# Mutating a minibinder against a Bacillales DUF7668 protein

The target is a DUF7668 domain-containing protein from Bacillales.

Target sequence: MKEKDEILALLIPLVEDLVSGKLELIKETGRSGPYTVEELKEQLDDYGGTLTASPEIDYKNLDLYEIDDEPEWVMEYELWVDGEKSDLTLTCTVRLTDQEKSIAIDSIHVL

Starting binder sequence: QLRASVRIEPKNDPRGEPFQPLAEENVRFDGDNVTVTVGDGRTFTFDIAQAKEALKQPGKAVRLTLEVGDEVVELLLRNDEPLQ

Computed backbone of the complex, before any changes:
Amino acid sequence: MKEKDEILALLIPLVEDLVSGKLELIKETGRSGPYTVEELKEQLDDYGGTLTASPEIDYKNLDLYEIDDEPEWVMEYELWVDGEKSDLTLTCTVRLTDQEKSIAIDSIHVL
Amino acid sequence: QLRASVRIEPKNDPRGEPFQPLAEENVRFDGDNVTVTVGDGRTFTFDIAQAKEALKQPGKAVRLTLEVGDEVVELLLRNDEPLQ
């Protein structure tokens, strides 16, 4: 429960930066995972449509998994496209330790 | 049921690659082993003996790695029920 609030505090700004097209910022802050800026843009463009803001209440619908024996979680969150929730899924790894609270993209795919 | 995602990355590429989800027919469990088939037809077998108990719990995931030549194959396994 407490961890979910901390995970949301990392996820929401990442989704907002994706929606706003701040891909350089996502890379510069270490949240882009395996993607270059160009690959992030390509991944989003390939789906089609335009990412749009997620309703605040929709973030309650994220799927969350705890990595065994690590201070890590994997989360899956369906992004909104053209004003509707889509099957384009953002998967991230989150680390929560006393010294590190970080989020990084694992993939953006249709699941 | 368990859900599986895989990525294959060169050892000398610090960037890595995105995880790709695997369809059920591409994941085969046999005792303490799981064999996955990736998009190019290659297969990889992982030892899950230590992971099996954790994976029975809803909302649990396990990250497994395998070095094959100059590549690292990473498998993410998770229970089909997320944390509530």

However plausible they look, the structures and binding effects described here are computed, not measured.

## P18I/L76R

With P18I/L76R, predicted binding is far weaker than for the starting design, our first baseline. The binder's loop residue Pro18 normally nestles against target Pro34, Tyr35 and Ser107, while its strand residue Leu76 covers target Val74. The variant cannot be placed reliably, perhaps because the loop loses proline's rigidity or because a charge lands on a hydrophobic contact.

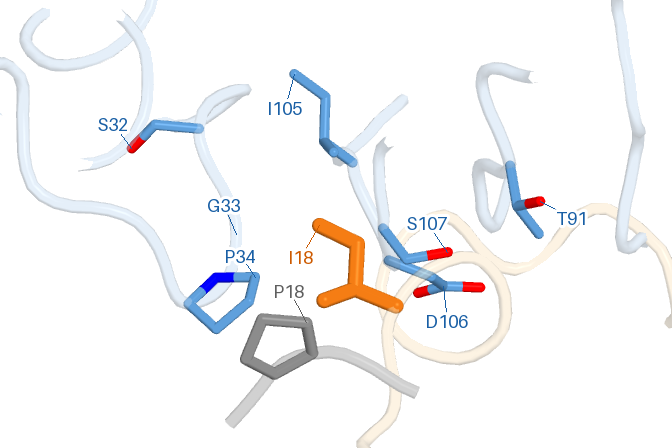
P18I overlaid on the baseline pose near target Pro34, Asp106 and Ser107, with the old side chain gray, the new one orange and target residues blue. The close-ups each come from a single predicted structure, whose polar contacts are dashed; a bond that most other predictions lack is treated as absent in the text.

## K60R/R63L

Computed binding goes down with K60R/R63L. Binder Lys60 pairs with target Glu66, whereas arginine there pairs with target Asp68. On the adjoining binder strand, Leu63 only grazes target Ile67 and cannot replace Arg63's salt bridge to target Glu72. Either change could be costly on this acidic surface.

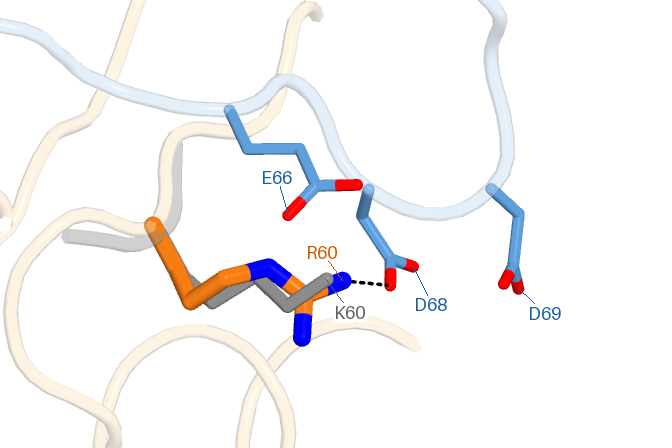
K60R beside target Glu66, Asp68 and Asp69.

## F19E/E81K/P82V

F19E/E81K/P82V underperforms badly in silico. In the baseline's loops, Phe19 lies against target Asp106 and shares a backbone hydrogen bond with it, Glu81 skims target Tyr65, and Pro82 rests on target Asp63 and Tyr65. Glutamate beside that Asp106 might be repelled, but the variant's pose is too uncertain to tell.

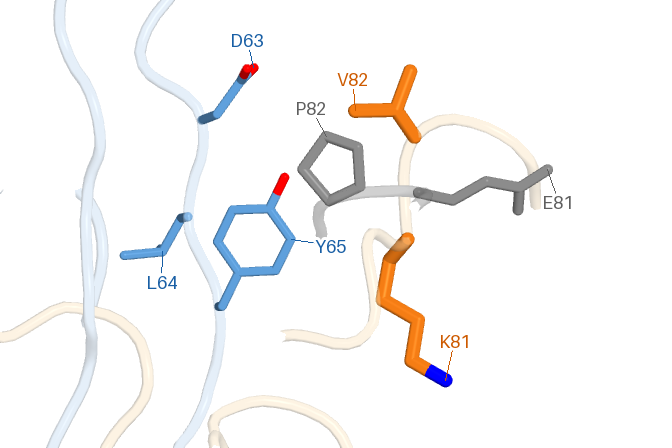
P82V and E81K overlaid on the baseline pose, with target Asp63, Leu64 and Tyr65.

## N79S

N79S makes the design much less likely to bind, by the model. Binder Asn79 is a loop residue that only brushes target Tyr65, yet serine leaves no dependable pose. The contacts do not explain so large an effect.

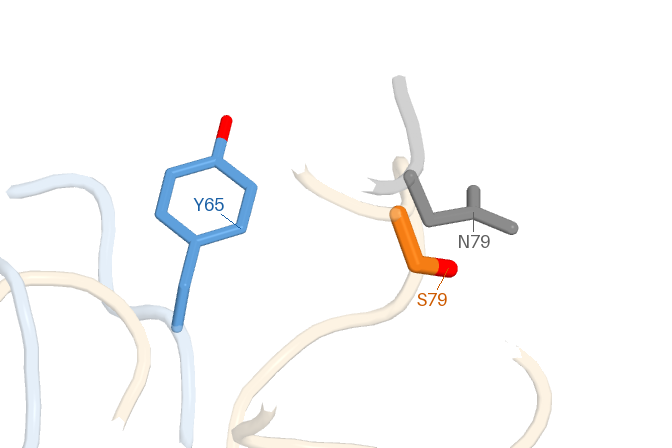
N79S overlaid on the baseline pose beside target Tyr65.

## K60E/L83R

Predicted binding is weaker for K60E/L83R. Binder position 60 now has the same charge as its former partner, target Glu66. Binder Leu83, which contacts target Leu64 through both packing and a backbone hydrogen bond, becomes charged too. Both look like mismatches, although the new contacts cannot be established.

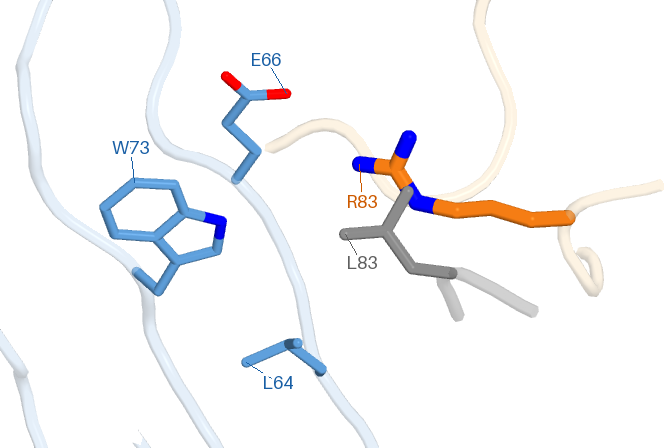
L83R overlaid on the baseline pose near target Leu64, Glu66 and Trp73.

## R15M/F19Q/A61R

The modelled interface deteriorates sharply with R15M/F19Q/A61R. Methionine cannot make binder Arg15's salt bridge to target Glu39 or its hydrogen bond to the backbone of target Pro34, and glutamine removes the ring lying against target Asp106. Binder Ala61 bonds backbone to backbone with target Glu66 and Asp68, a close approach that arginine may crowd. No trustworthy pose emerges.

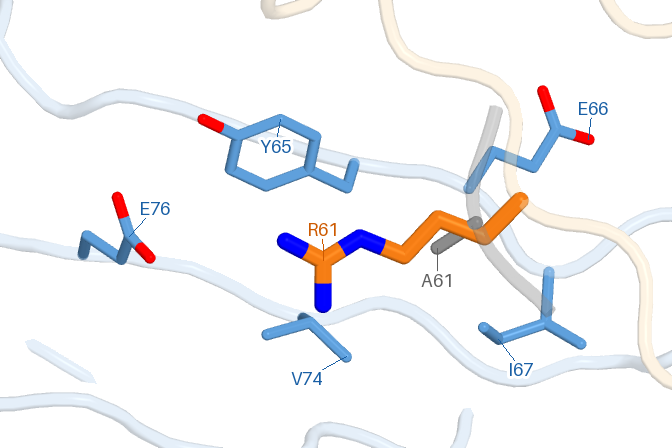
A61R with target Tyr65, Glu66, Ile67, Val74 and Glu76.

## A61I/V62A/L83G

Computed binding drops steeply for A61I/V62A/L83G, and the binder's placement becomes uncertain. Binder Val62 has only a glancing contact with target Asp68. Bulk at binder position 61, or loss of the leucine against target Leu64, is easier to suspect, but neither is isolated.

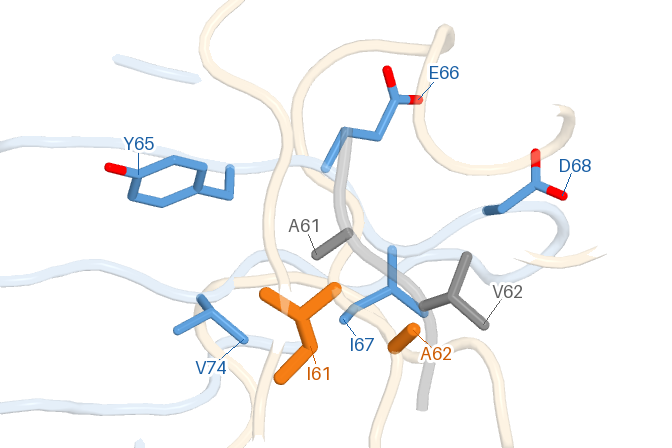
A61I and V62A overlaid on the baseline pose along target Tyr65 to Asp68.

## R3L/E17L/E81Y

R3L/E17L/E81Y underperforms the baseline in silico. On the binder's first strand, Arg3 loses its hydrogen bond to target Tyr65 and its salt bridge to target Glu76, while loop positions 17 and 81 stay peripheral. Binder Phe19 also stops packing against target Asp106. Binder Arg63 picks up target Ile67 and Glu70, apparently without making up the difference.

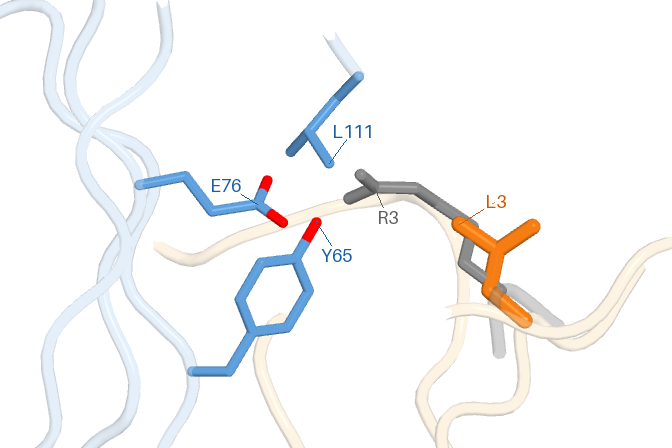
R3L near target Tyr65, Glu76 and Leu111.

## A51H

Predicted binding is stronger with A51H, which becomes the baseline. Binder Ala51, in a loop, makes no lasting contact, but histidine reaches target Asp68, lies against it and forms a hydrogen bond. Imidazole is a suitable donor for a carboxylate, and with only one mutation this contact is the likely cause.

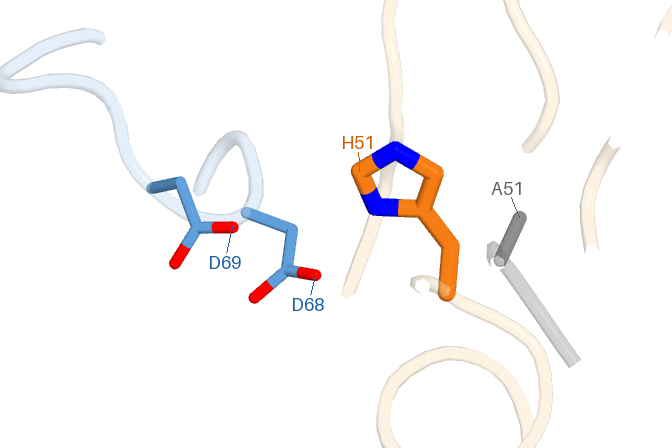
A51H beside target Asp68 and Asp69.

## P18L/H51S/N79S

Against the new baseline, P18L/H51S/N79S lowers computed binding. Binder Ser51 seems too short to hold target Asp68. Binder Leu18 keeps target Pro34 and Tyr35 but loses Ser107, and binder Ser79 remains marginal. Elsewhere, binder Ala61 gains packing against target Ile67, while Phe19 loses its own against target Asp106.

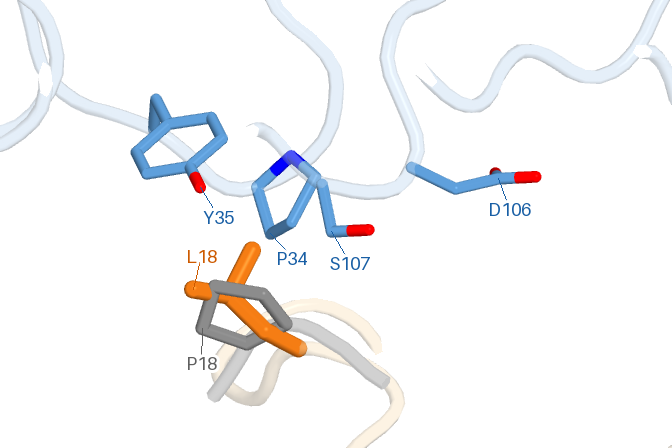
P18L with target Pro34, Tyr35, Asp106 and Ser107.

## A54V/L83I

By the model, A54V/L83I is far less likely to bind. The binder's helical Ala54 sits against target Asp68, and its Leu83 against target Met1 and Leu64. Both mutations stay hydrophobic but add a branch next to the backbone, so the lack of a credible pose suggests that shape matters at one site or both.

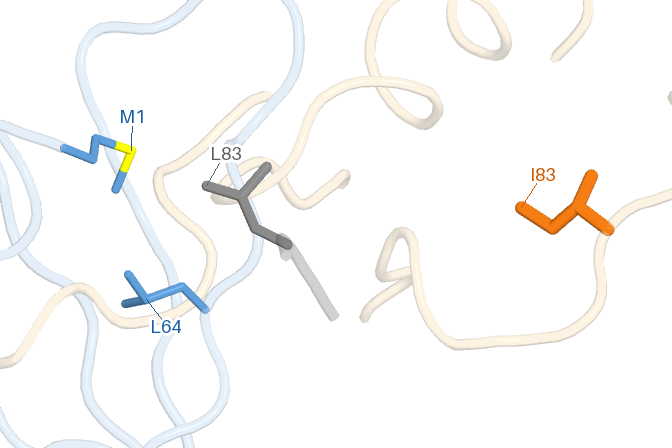
L83I overlaid on the baseline pose near target Met1 and Leu64.

## Q50D/N79S

Q50D/N79S outperforms the baseline in silico, and both mutations join A51H. Before and after, binder loop positions 50 and 79 merely graze target Asp68 and Tyr65, respectively, so the contacts offer no explanation. Since N79S alone is very damaging in the starting design, its effect appears to depend on context.

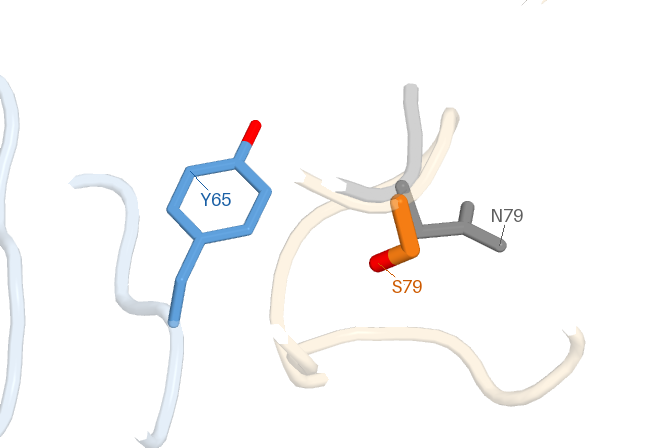
N79S beside target Tyr65.

## P18L/H51N

The modelled interface deteriorates with P18L/H51N. Binder Leu18 still meets target Pro34 and Tyr35, but binder Asn51, although polar, reproduces neither histidine's hydrogen bond nor its packing with target Asp68. The binder also loses the packing of Phe19 and Pro21 against target Asp106 and His109, and Arg63's hydrogen bond to target Thr93.

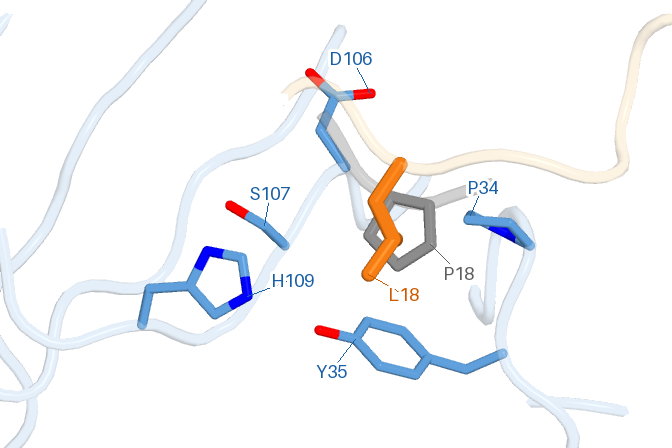
P18L with target Pro34, Tyr35, Ser107 and His109.

## R3H/F19L/Q20E

Computed binding goes up with R3H/F19L/Q20E, and all three are carried forward. Binder Leu19 keeps phenylalanine's contacts with target Asp106, and its backbone now hydrogen-bonds to target His109. So does binder Glu20, a good acceptor, where glutamine had no stable partner.

Binder His3 lets go of target Tyr65 and Glu76, but binder Arg78, already paired with that glutamate, gains a hydrogen bond to the tyrosine. Binder Arg7 adds a salt bridge to target Asp106, while binder Pro21 leaves target His109. Together, the new polar contacts seem to outweigh the losses.

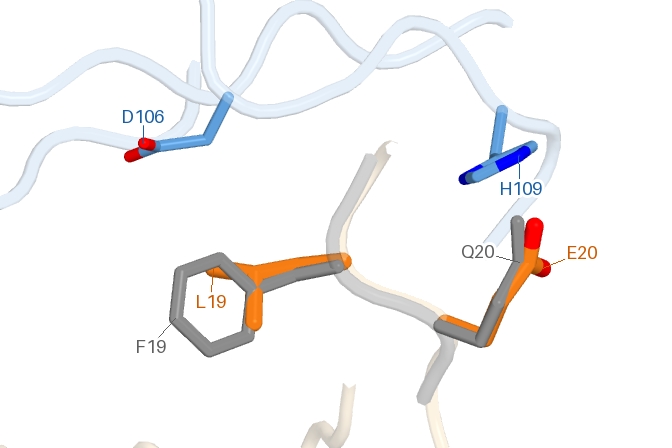
F19L and Q20E beside target Asp106 and His109.

## E17R/P18R/R78V

Predicted binding is much weaker with E17R/P18R/R78V. Binder Arg17 stays peripheral, and binder Arg18 trades target Ser107 for a hydrogen bond to target Gln43. On the binder's sheet, Val78 still touches target Tyr65 but cannot bond to it or to target Glu76, which may matter especially now that binder Arg3 is gone. Binder His51 also loses its packing against target Asp68, while Arg63 gains some against target Ile67.

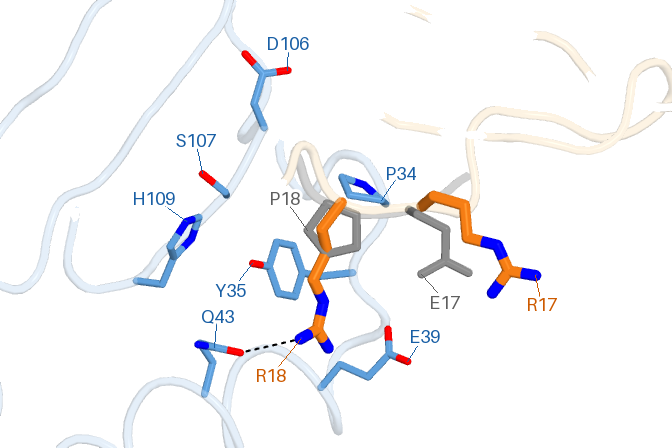
P18R and E17R near target Pro34, Tyr35, Glu39 and Gln43.

## P18I/L19H/D50A

In silico, P18I/L19H/D50A underperforms. Binder Ile18 retains only target Pro34, binder His19 disengages, and binder Ala50 stays marginal. The binder's Arg7, Glu20 and Pro21 lose target Asp106, His109 and Leu111, respectively, which suggests that much of the loop has come loose.

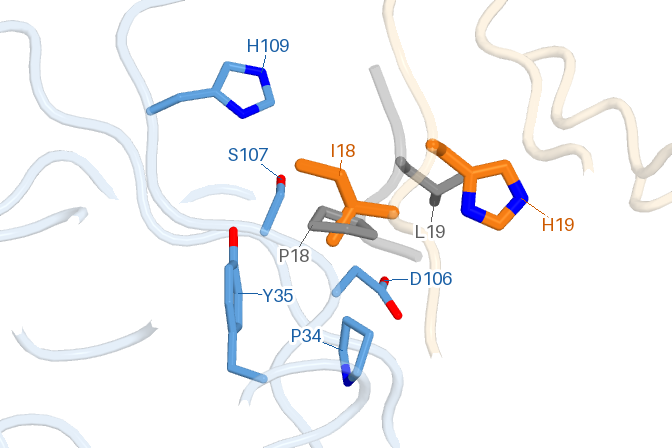
P18I and L19H with target Pro34, Tyr35, Asp106 and His109.

## The resulting design

The best design is R3H/F19L/Q20E/Q50D/A51H/N79S, with a confidently modelled interface and far stronger predicted binding than the start.

Final binder sequence: QLHASVRIEPKNDPRGEPLEPLAEENVRFDGDNVTVTVGDGRTFTFDIADHKEALKQPGKAVRLTLEVGDEVVELLLRSDEPLQ

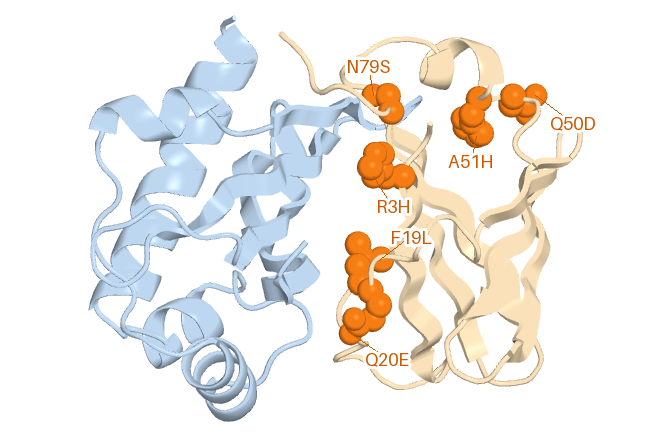
The whole final complex, with the target pale blue, the binder pale orange and side chains that differ from the start as orange spheres.

## What this target wants from a binder

The predictions favor positive charges and hydrogen-bond donors against the target's acidic face: binder Lys60, Arg63 and Arg78 for target Glu66, Glu72 and Glu76, respectively, and binder His51 for target Asp68. Only the histidine's benefit is isolated by a single mutation.

They also favor a close-fitting binder loop, with Pro18 against target Pro34, Tyr35 and Ser107, a hydrophobic residue at position 19 bonding through its backbone to target Asp106, and an acceptor at position 20 for target His109. Elsewhere on the binder, they favor small residues at 54 and 61, preserving the backbone pairing of Gly59 and Ala61 with the target. Nonpolar packing comes from binder Leu76 on target Val74, Pro82 on target Asp63 and Tyr65, and Leu83 on target Met1, Leu64 and Trp73.

The predictions argue against replacing binder Pro18 or Leu83, making position 19 polar, enlarging 54 or 61, or removing the positive charge at 60, 63 or 78. Every such variant loses computed binding, though always alongside other mutations, so these are trends rather than proven individual effects.